The target is phytanoyl-CoA dioxygenase from Emiliania huxleyi.

Target sequence: MLSLPGTLGAPSDRHFLPFATCRGDGGAPPPTHQRDFLLPFSPWVEEVLQIALRGTEAGAILVQALGRDAELDGLQAITSEPGTAAQDLHSDAAWGTPRTVTIFLALHDILDETMGPTRFVPETHEPRCFPGRRWMPPPRVGGDLGERRTAWFALRTGDAVLMDSLTWHGAGANRGEQRRTLLAASFVNRSSEGRLPAQRPPGLRLGDFAL

Starting minibinder: MRRRTYYYRDGGGVSVLIIERFSEEFAELLSELFERVDVYRDLAEALAKSEDPEELIEKMRRTL

In silico complex, binder last:
Amino acid sequence: MLSLPGTLGAPSDRHFLPFATCRGDGGAPPPTHQRDFLLPFSPWVEEVLQIALRGTEAGAILVQALGRDAELDGLQAITSEPGTAAQDLHSDAAWGTPRTVTIFLALHDILDETMGPTRFVPETHEPRCFPGRRWMPPPRVGGDLGERRTAWFALRTGDAVLMDSLTWHGAGANRGEQRRTLLAASFVNRSSEGRLPAQRPPGLRLGDFAL
Amino acid sequence: MRRRTYYYRDGGGVSVLIIERFSEEFAELLSELFERVDVYRDLAEALAKSEDPEELIEKMRRTL
Repeated sequence: MLSLPGTLGAPSDRHFLPFATCRGDGGAPPPTHQRDFLLPFSPWVEEVLQIALRGTEAGAILVQALGRDAELDGLQAITSEPGTAAQDLHSDAAWGTPRTVTIFLALHDILDETMGPTRFVPETHEPRCFPGRRWMPPPRVGGDLGERRTAWFALRTGDAVLMDSLTWHGAGANRGEQRRTLLAASFVNRSSEGRLPAQRPPGLRLGDFAL
Repeated sequence: MRRRTYYYRDGGGVSVLIIERFSEEFAELLSELFERVDVYRDLAEALAKSEDPEELIEKMRRTL
């Protein structure tokens, strides 16, 4: 990822032809895993996020978890094509990094496990969730989950999933015949970075949406 | 009205939480966004392969 949407080097103020690249940097050729498309902060995306977060339970929970000054840090469409393989379990961050919570929005009905819905291992997001009271990354493929189990959830269009970035998760395989797509918006609390915040345009803080 | 499922921790954190927000109006908006994401993806790949991306953009503006 070379830049955030709307920064220098991004497409100018064109209303319907944003320039984005498939994010899966690691050299994946034809998609064998789901792909992230970086999205610009367009009027369509803005309207969707306002509806999802303003005056809503999702918005209130995000503000409670992160504070109003949390920054929009990621904005992607996450697409799984038919035939896409499952992801290994992973976390998006490691313990000790700034707290990040992602809202996923189902852009269409995802009602069948064969569509490759995301699988989660709940309560893997903080040290107290583990017997040794130390956060652990997920085991490698074939590793022992112990008594932990994955769960996936059917989502209708517009249902949301809020996920802490430390939660163990991974997309399921898409064994169906339909593309599966989520909108993902990530918010990060950087209050302890010790840096001056970068200048941000209005509308990029959690408090700008969730009020 | 849809069922709600969540996993909670102290201190205002959340592991994973599902919030059901279906409405006909929201679903219609998201369907339009979904269609735009598909067009956007195909366009991004076409632009990445084009030797003359400015000409491709101009042709697509006339179509869109």

All structures and binding effects here come from computation rather than measurement.

## Variant 1

Tyr8Asn alters a binder loop, and Arg36Tyr and Ala44Phe alter helix 1. Tyr8 grazes target Glu123, Arg36 lies against target Trp44, and Ala44 has no steady partner. Judged against the starting design, our incumbent, the set confers essentially no change in predicted binding and is dropped. Phe44 reaches target Phe37 while Tyr36 leaves target Trp44, so gain and loss may cancel.

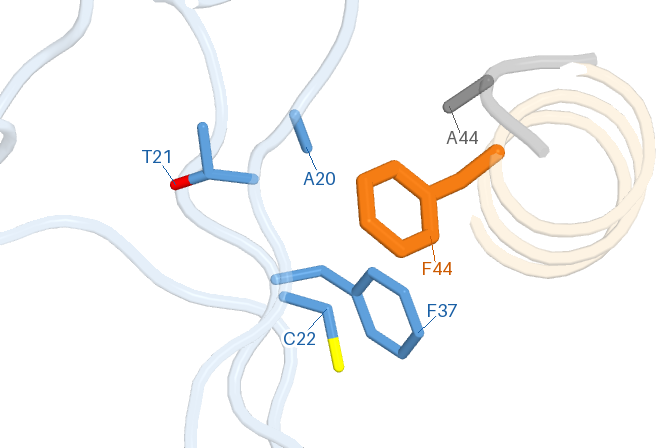
Ala44Phe near target Phe37, with the old side chain gray, the new one orange and target residues blue. In every panel, a dashed line is a polar contact in that particular model; some don't hold up in repeat predictions, and the text doesn't count them.

## Variant 2

Val16Leu and Ile19Thr in strand 2 join loop substitutions Tyr7Val and Phe22Trp. Val16 touches target Phe120, Phe22 touches target Arg156, and Ile19 pairs backbones with target Ala160. The predicted affinity roughly equals that of the incumbent, which stays. The binder shifts, and Gly13 replaces Ser15 opposite target Asp164, suggesting that one backbone pairing compensates for another.

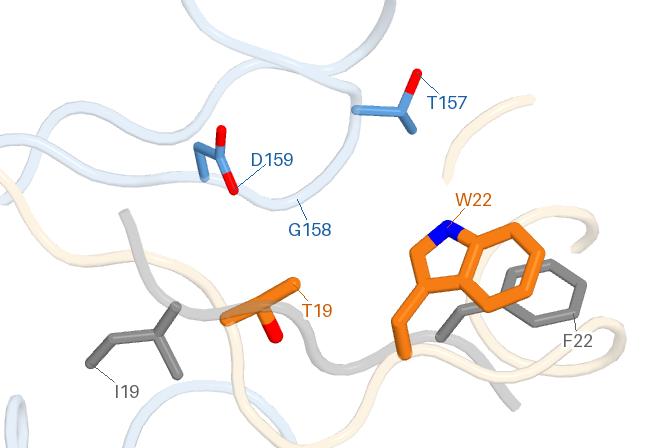
Ile19Thr and Phe22Trp near target Thr157 and Asp159, with the old binder laid onto the new pose.

## Variant 3

The substitutions are Gly12Asp, Leu17Val, Arg21Pro and Phe34Asp. Leu17 covers target Ile61 and Leu162, loop residue Arg21 hydrogen-bonds to target Ile51, and Phe34 contacts target Leu107, His108 and Thr181. The modelled grip is about as tight as before, and the incumbent stays. Asp12 forms a salt bridge with target Arg99, perhaps offsetting reduced packing by the smaller Val17 and Asp34.

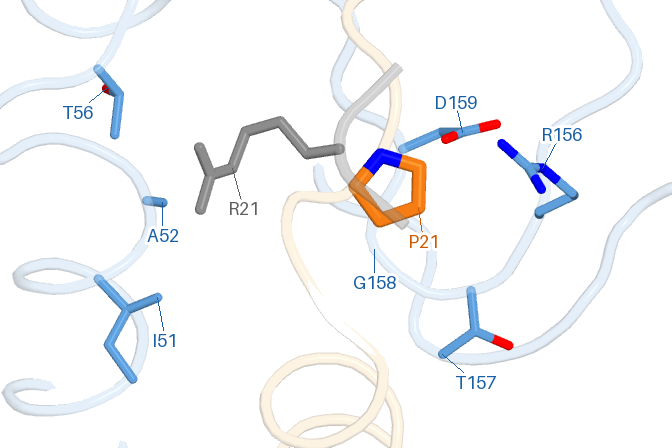
Arg21Pro near target Ile51, Gly158 and Asp159.

## Variant 4

Val14Ile, Ile19Leu and Arg21Gly lie in and around strand 2. Val14 only brushes the target, Ile19 touches target Glu57, Ala58 and Leu162, and Arg21 reaches target Ile51 and Thr56. Judged against the incumbent, the set confers greatly improved predicted binding and is carried forward.

Ile14 settles against target Ile61 and Leu162, Leu19 keeps the old contacts, and Gly21 gives up most of them. Binder Arg4 gains a salt bridge to target Asp159. Extra hydrophobic burial plausibly helps, though no substitution is tested alone.

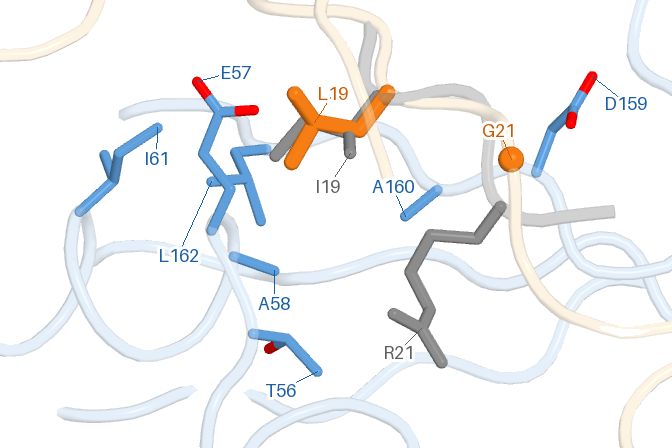
Ile19Leu and Arg21Gly near target Ala58, Asp159 and Leu162.

## Variant 5

Tyr7Gln accompanies Ser31Met and Arg41Lys in helix 1. Tyr7 rests on target Pro122, Ser31 grazes target Leu107, and Arg41 contacts target Phe37, Glu81 and Arg179. The predicted affinity trails the incumbent's by far. Lys41 keeps the salt bridge to target Glu81, but it and Gln7 both lose packing, which may contribute.

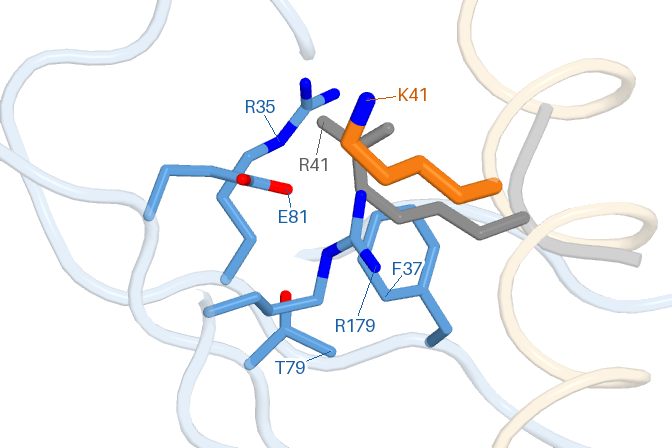
Arg41Lys near target Phe37, Glu81 and Arg179.

## Variant 6

Ile14Ser, Ser15Lys and Val16Tyr change the entry to strand 2. Ile14 and Val16 cover hydrophobic target residues, while Ser15 hydrogen-bonds to target Glu123, Asp164 and Thr167. The modelled grip is far looser than before. The binder cannot be placed reliably, so lost burial and crowding are only guesses at the cause.

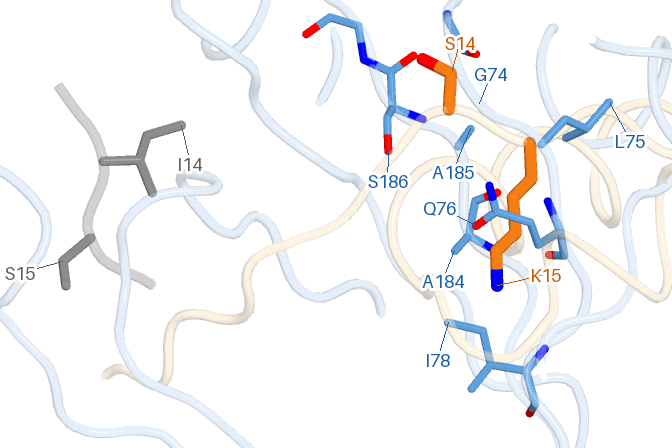
Ser15Lys and Ile14Ser laid onto the earlier design's pose, with target Leu75, Gln76 and Phe187 drawn.

## Variant 7

Ser15Glu comes with Glu32Asn and Arg41Lys. Ser15 bonds to the backbone of target Glu123, Glu32 leans on target Trp44, and Arg41 pairs with target Glu81. Judged against the incumbent, the set confers diminished predicted binding. Those contacts survive, but Glu15 puts negative charge beside target Glu123, a possible source of repulsion.

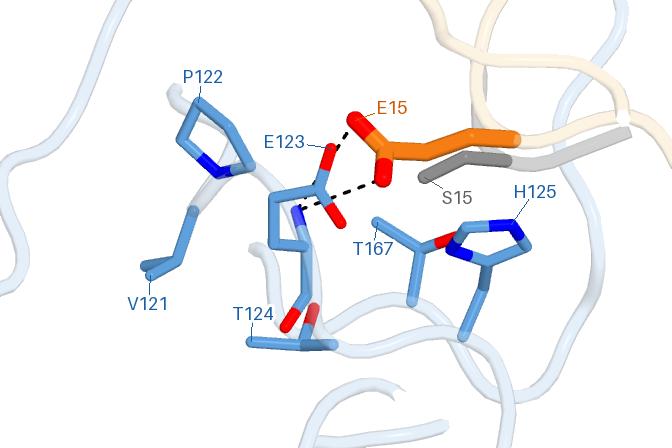
Ser15Glu near target Glu123, His125 and Thr167.

## Variant 8

This variant combines Val16Ile, Leu19Phe, Leu29Lys and Arg41Lys. Leu19 sits against target Ala58 and Leu162, and Leu29, in helix 1, against target Trp44, Glu47 and Val48. The computed affinity trails that of the incumbent. Phe19 adds target Ile61, while Lys29 forms a salt bridge with target Glu47 but leaves Trp44 and Val48. An ion pair may repay lost hydrophobic packing poorly.

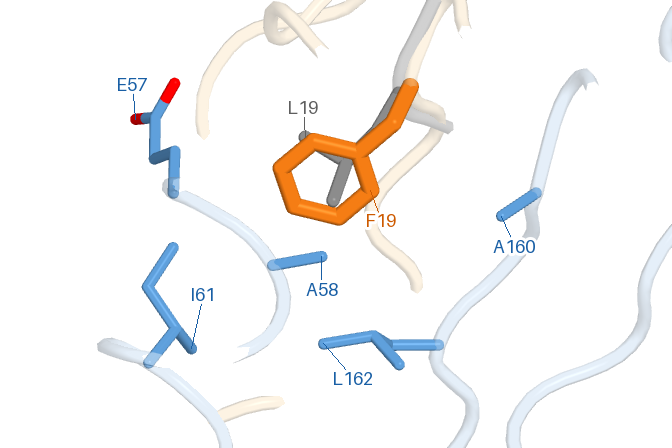
Leu19Phe near target Ala58, Ile61 and Leu162.

## Variant 9

Loop substitutions Arg9Val and Phe22Ser join Glu32Met. Arg9 pairs with target Glu126, Phe22 touches target Ala52, and Glu32 touches target Trp44. The predicted grip is looser than before. Met32 keeps its partner, but Val9 loses the salt bridge and Ser22 loses steady contact, either of which could matter.

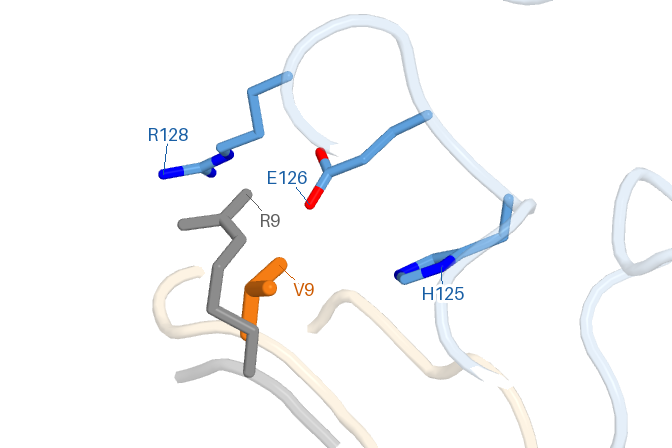
Arg9Val near target Glu126 and Arg128.

## Variant 10

Strand substitutions Arg2Thr and Glu20Arg come with Arg36Gln. Arg2 grazes target Glu57, Glu20 sits near the like-charged target Asp159, and Arg36 rests on target Trp44. Judged against the incumbent, the set confers sharply diminished predicted binding. Arg20 bonds to target Asp159 and Ala154, but binder Arg4 loses those same partners. The new salt bridge thus appears to displace an existing one.

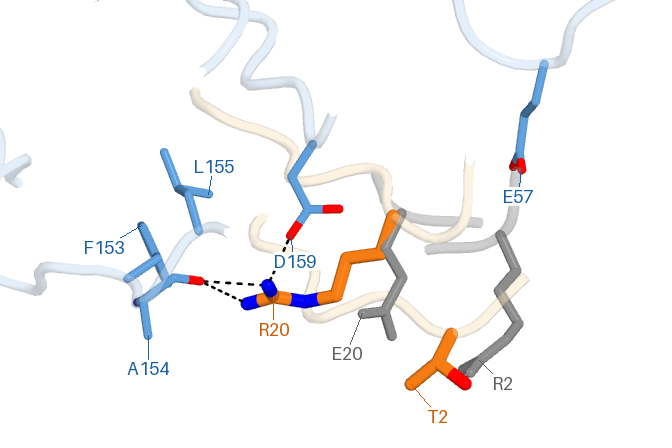
Glu20Arg and Arg2Thr near target Glu57, Ala154 and Asp159.

## Variant 11

Ser15Asp joins helix substitutions Phe26Tyr and Arg36His. Ser15 adjoins target Glu123, Phe26 covers target Val48, Ile51, Ala52 and Gly158, and Arg36 meets target Trp44. The expected affinity falls far below the incumbent's. Tyr26 loses target Val48 and Ala52, and binder Arg4 again loses its bonds. A hydroxyl may suit this nonpolar patch poorly, and Asp15 brings charge into acidic surroundings.

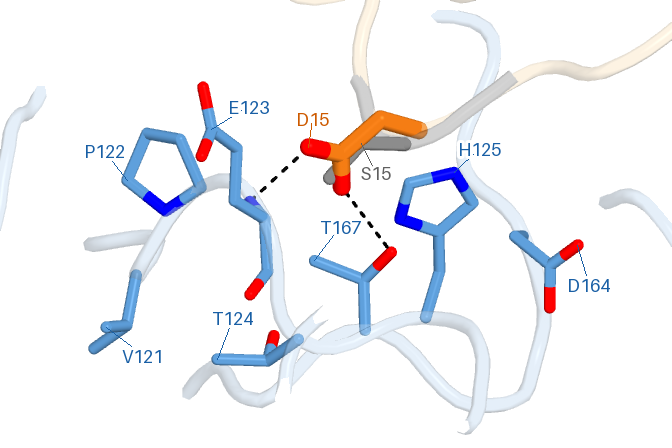
Ser15Asp near target Glu123, Asp164 and Thr167.

## Variant 12

Gly13Asn alters a loop, and Leu30Ile and Phe34Glu alter helix 1. Gly13 skims target His125, Leu30 touches target Val48, Leu107, Thr157 and Gly158, and Phe34 covers target Leu107, His108 and Thr181. The modelled grip is tighter than before, making this the incumbent.

Asn13 gains a backbone hydrogen bond to target His125, and binder Leu64 pairs backbones with target Trp44. Ile30 keeps most contacts, while Glu34 keeps only target Leu107. The added bonds may outweigh the lost packing.

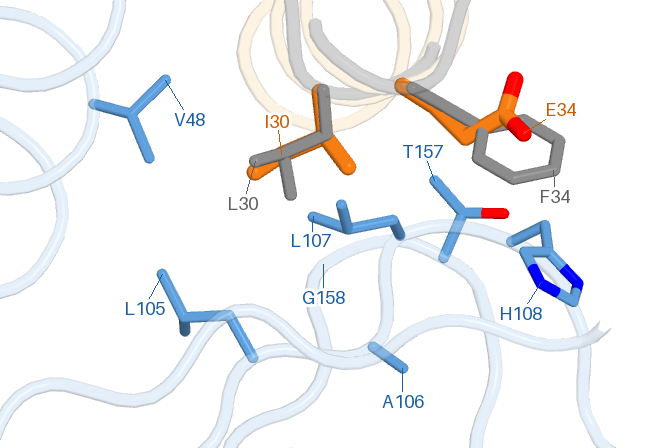
Leu30Ile and Phe34Glu near target Val48, Leu107 and His108.

## Variant 13

Loop substitution Gly11Asp accompanies Ala27Thr, Asp38Asn and Ala44Leu in helix 1. Gly11, Ala27 and Ala44 make little or no contact, while Asp38 pairs with target Arg179. The predicted affinity exceeds the incumbent's, and all four are carried forward.

Thr27 now rests on target Thr157, Leu44 reaches target Phe37, and Asn38 hydrogen-bonds to target Arg179. Filling space left by alanines may help, although reaching the same target ring brings no net gain in variant 1.

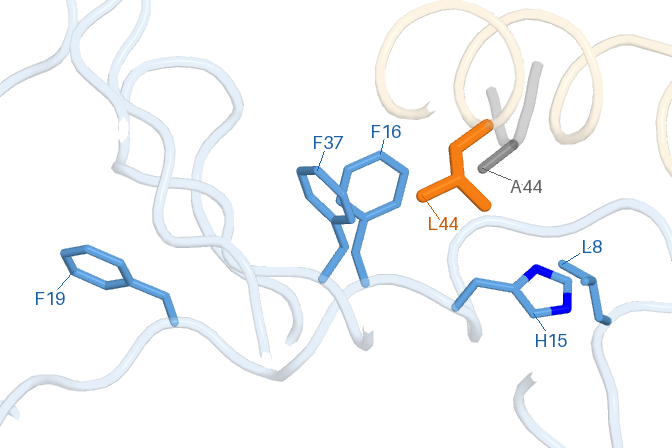
Ala44Leu near target Phe16, Phe19 and Phe37.

## Variant 14

Glu34Tyr and Arg36Met join Arg61Thr in helix 2. Glu34 touches target Leu107 and His108, Arg36 touches target Trp44, and Arg61 has no steady partner. Judged against the incumbent, the set confers diminished predicted binding. Tyr34 adds target Thr181, but Met36 disengages and binder Leu64 loses target Pro40 and Ser42. Variant 1 tolerates lost contact at position 36, so the loosened tail may matter more.

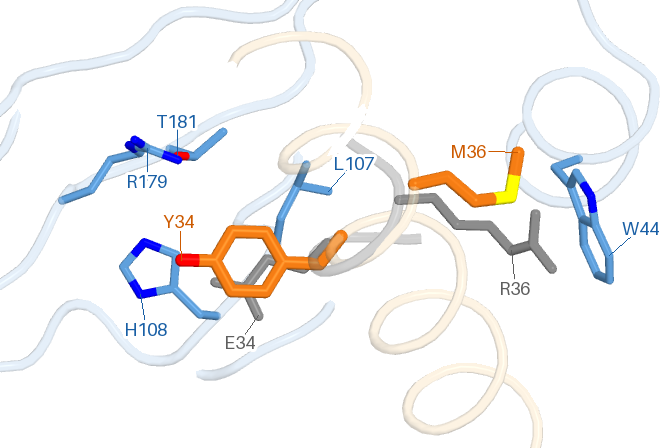
Glu34Tyr and Arg36Met near target Trp44, Leu107 and Thr181.

## Variant 15

Asp11Ser accompanies Leu33Met, Tyr40Met and Arg41Gln. Leu33 touches target Trp44 and Val48, Tyr40 spans target Phe37, Leu39 and Pro40, and Arg41 pairs with target Glu81. The computed grip is far looser than before. Ser11 and Met33 add contacts, but Met40 leaves target Leu39 and Pro40, and Gln41 reduces the salt bridge to a hydrogen bond. Losing both ring and charge is a likely cost.

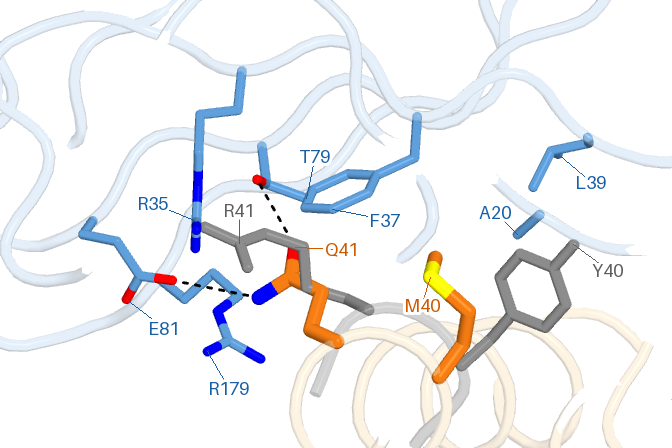
Arg41Gln and Tyr40Met near target Phe37, Leu39 and Glu81.

## Variant 16

The substitutions are Asn13Trp, Ser15Leu and Glu32Ile. Asn13 hydrogen-bonds to target His125 and Glu126, Ser15 bonds to target Glu123, Asp164 and Thr167, and Glu32 meets target Trp44. The predicted affinity trails that of the incumbent. The binder shifts and these hydrogen bonds vanish, suggesting that bulky hydrophobic residues fit this polar site poorly.

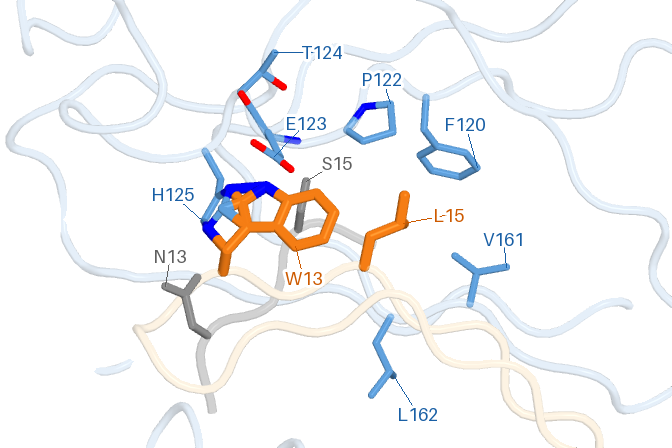
Asn13Trp and Ser15Leu near target Glu123, His125 and Leu162.

## What the predictions favor

The best design carries the substitutions of variants 4, 12 and 13, and is predicted to bind far better than the start.

Final sequence: MRRRTYYYRDDGNISVLILEGFSEEFTELISELEERVNVYRDLLEALAKSEDPEELIEKMRRTL

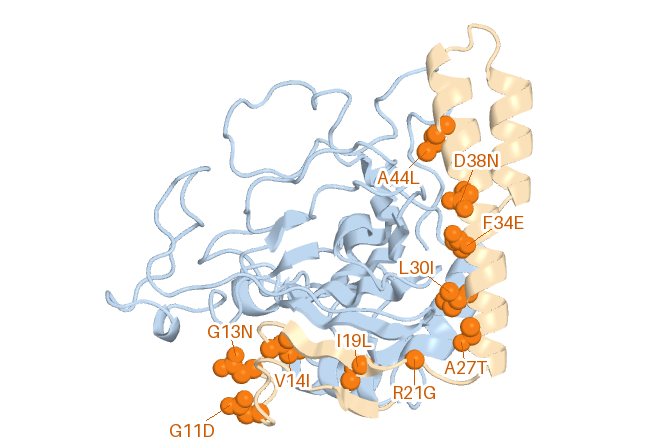
The final complex, with the target pale blue, the binder pale orange and side chains differing from the start as orange spheres.

The predictions favor a binder strand whose backbone pairs with target Ala160, Leu162 and Asp164. Aliphatic residues at binder positions 14 and 16 to 19 cover target Ile61, Phe120, Phe153 and Leu162. Polar Asn13 and small Ser15 suit the target loop around His125.

Along helix 1, they favor hydrophobic residues at 26, 29, 30 and 33 around target Val48, Tyr40 and Leu44 against target Phe37, and Arg41 opposite target Glu81. Binder position 34 needs no aromatic ring.

They disfavor charge or bulk at binder position 15, polar groups at 14, 26 and 29, competition with binder Arg4, and replacing binder Arg41, even with lysine. Because substitutions always come in groups here, each of these preferences remains an inference.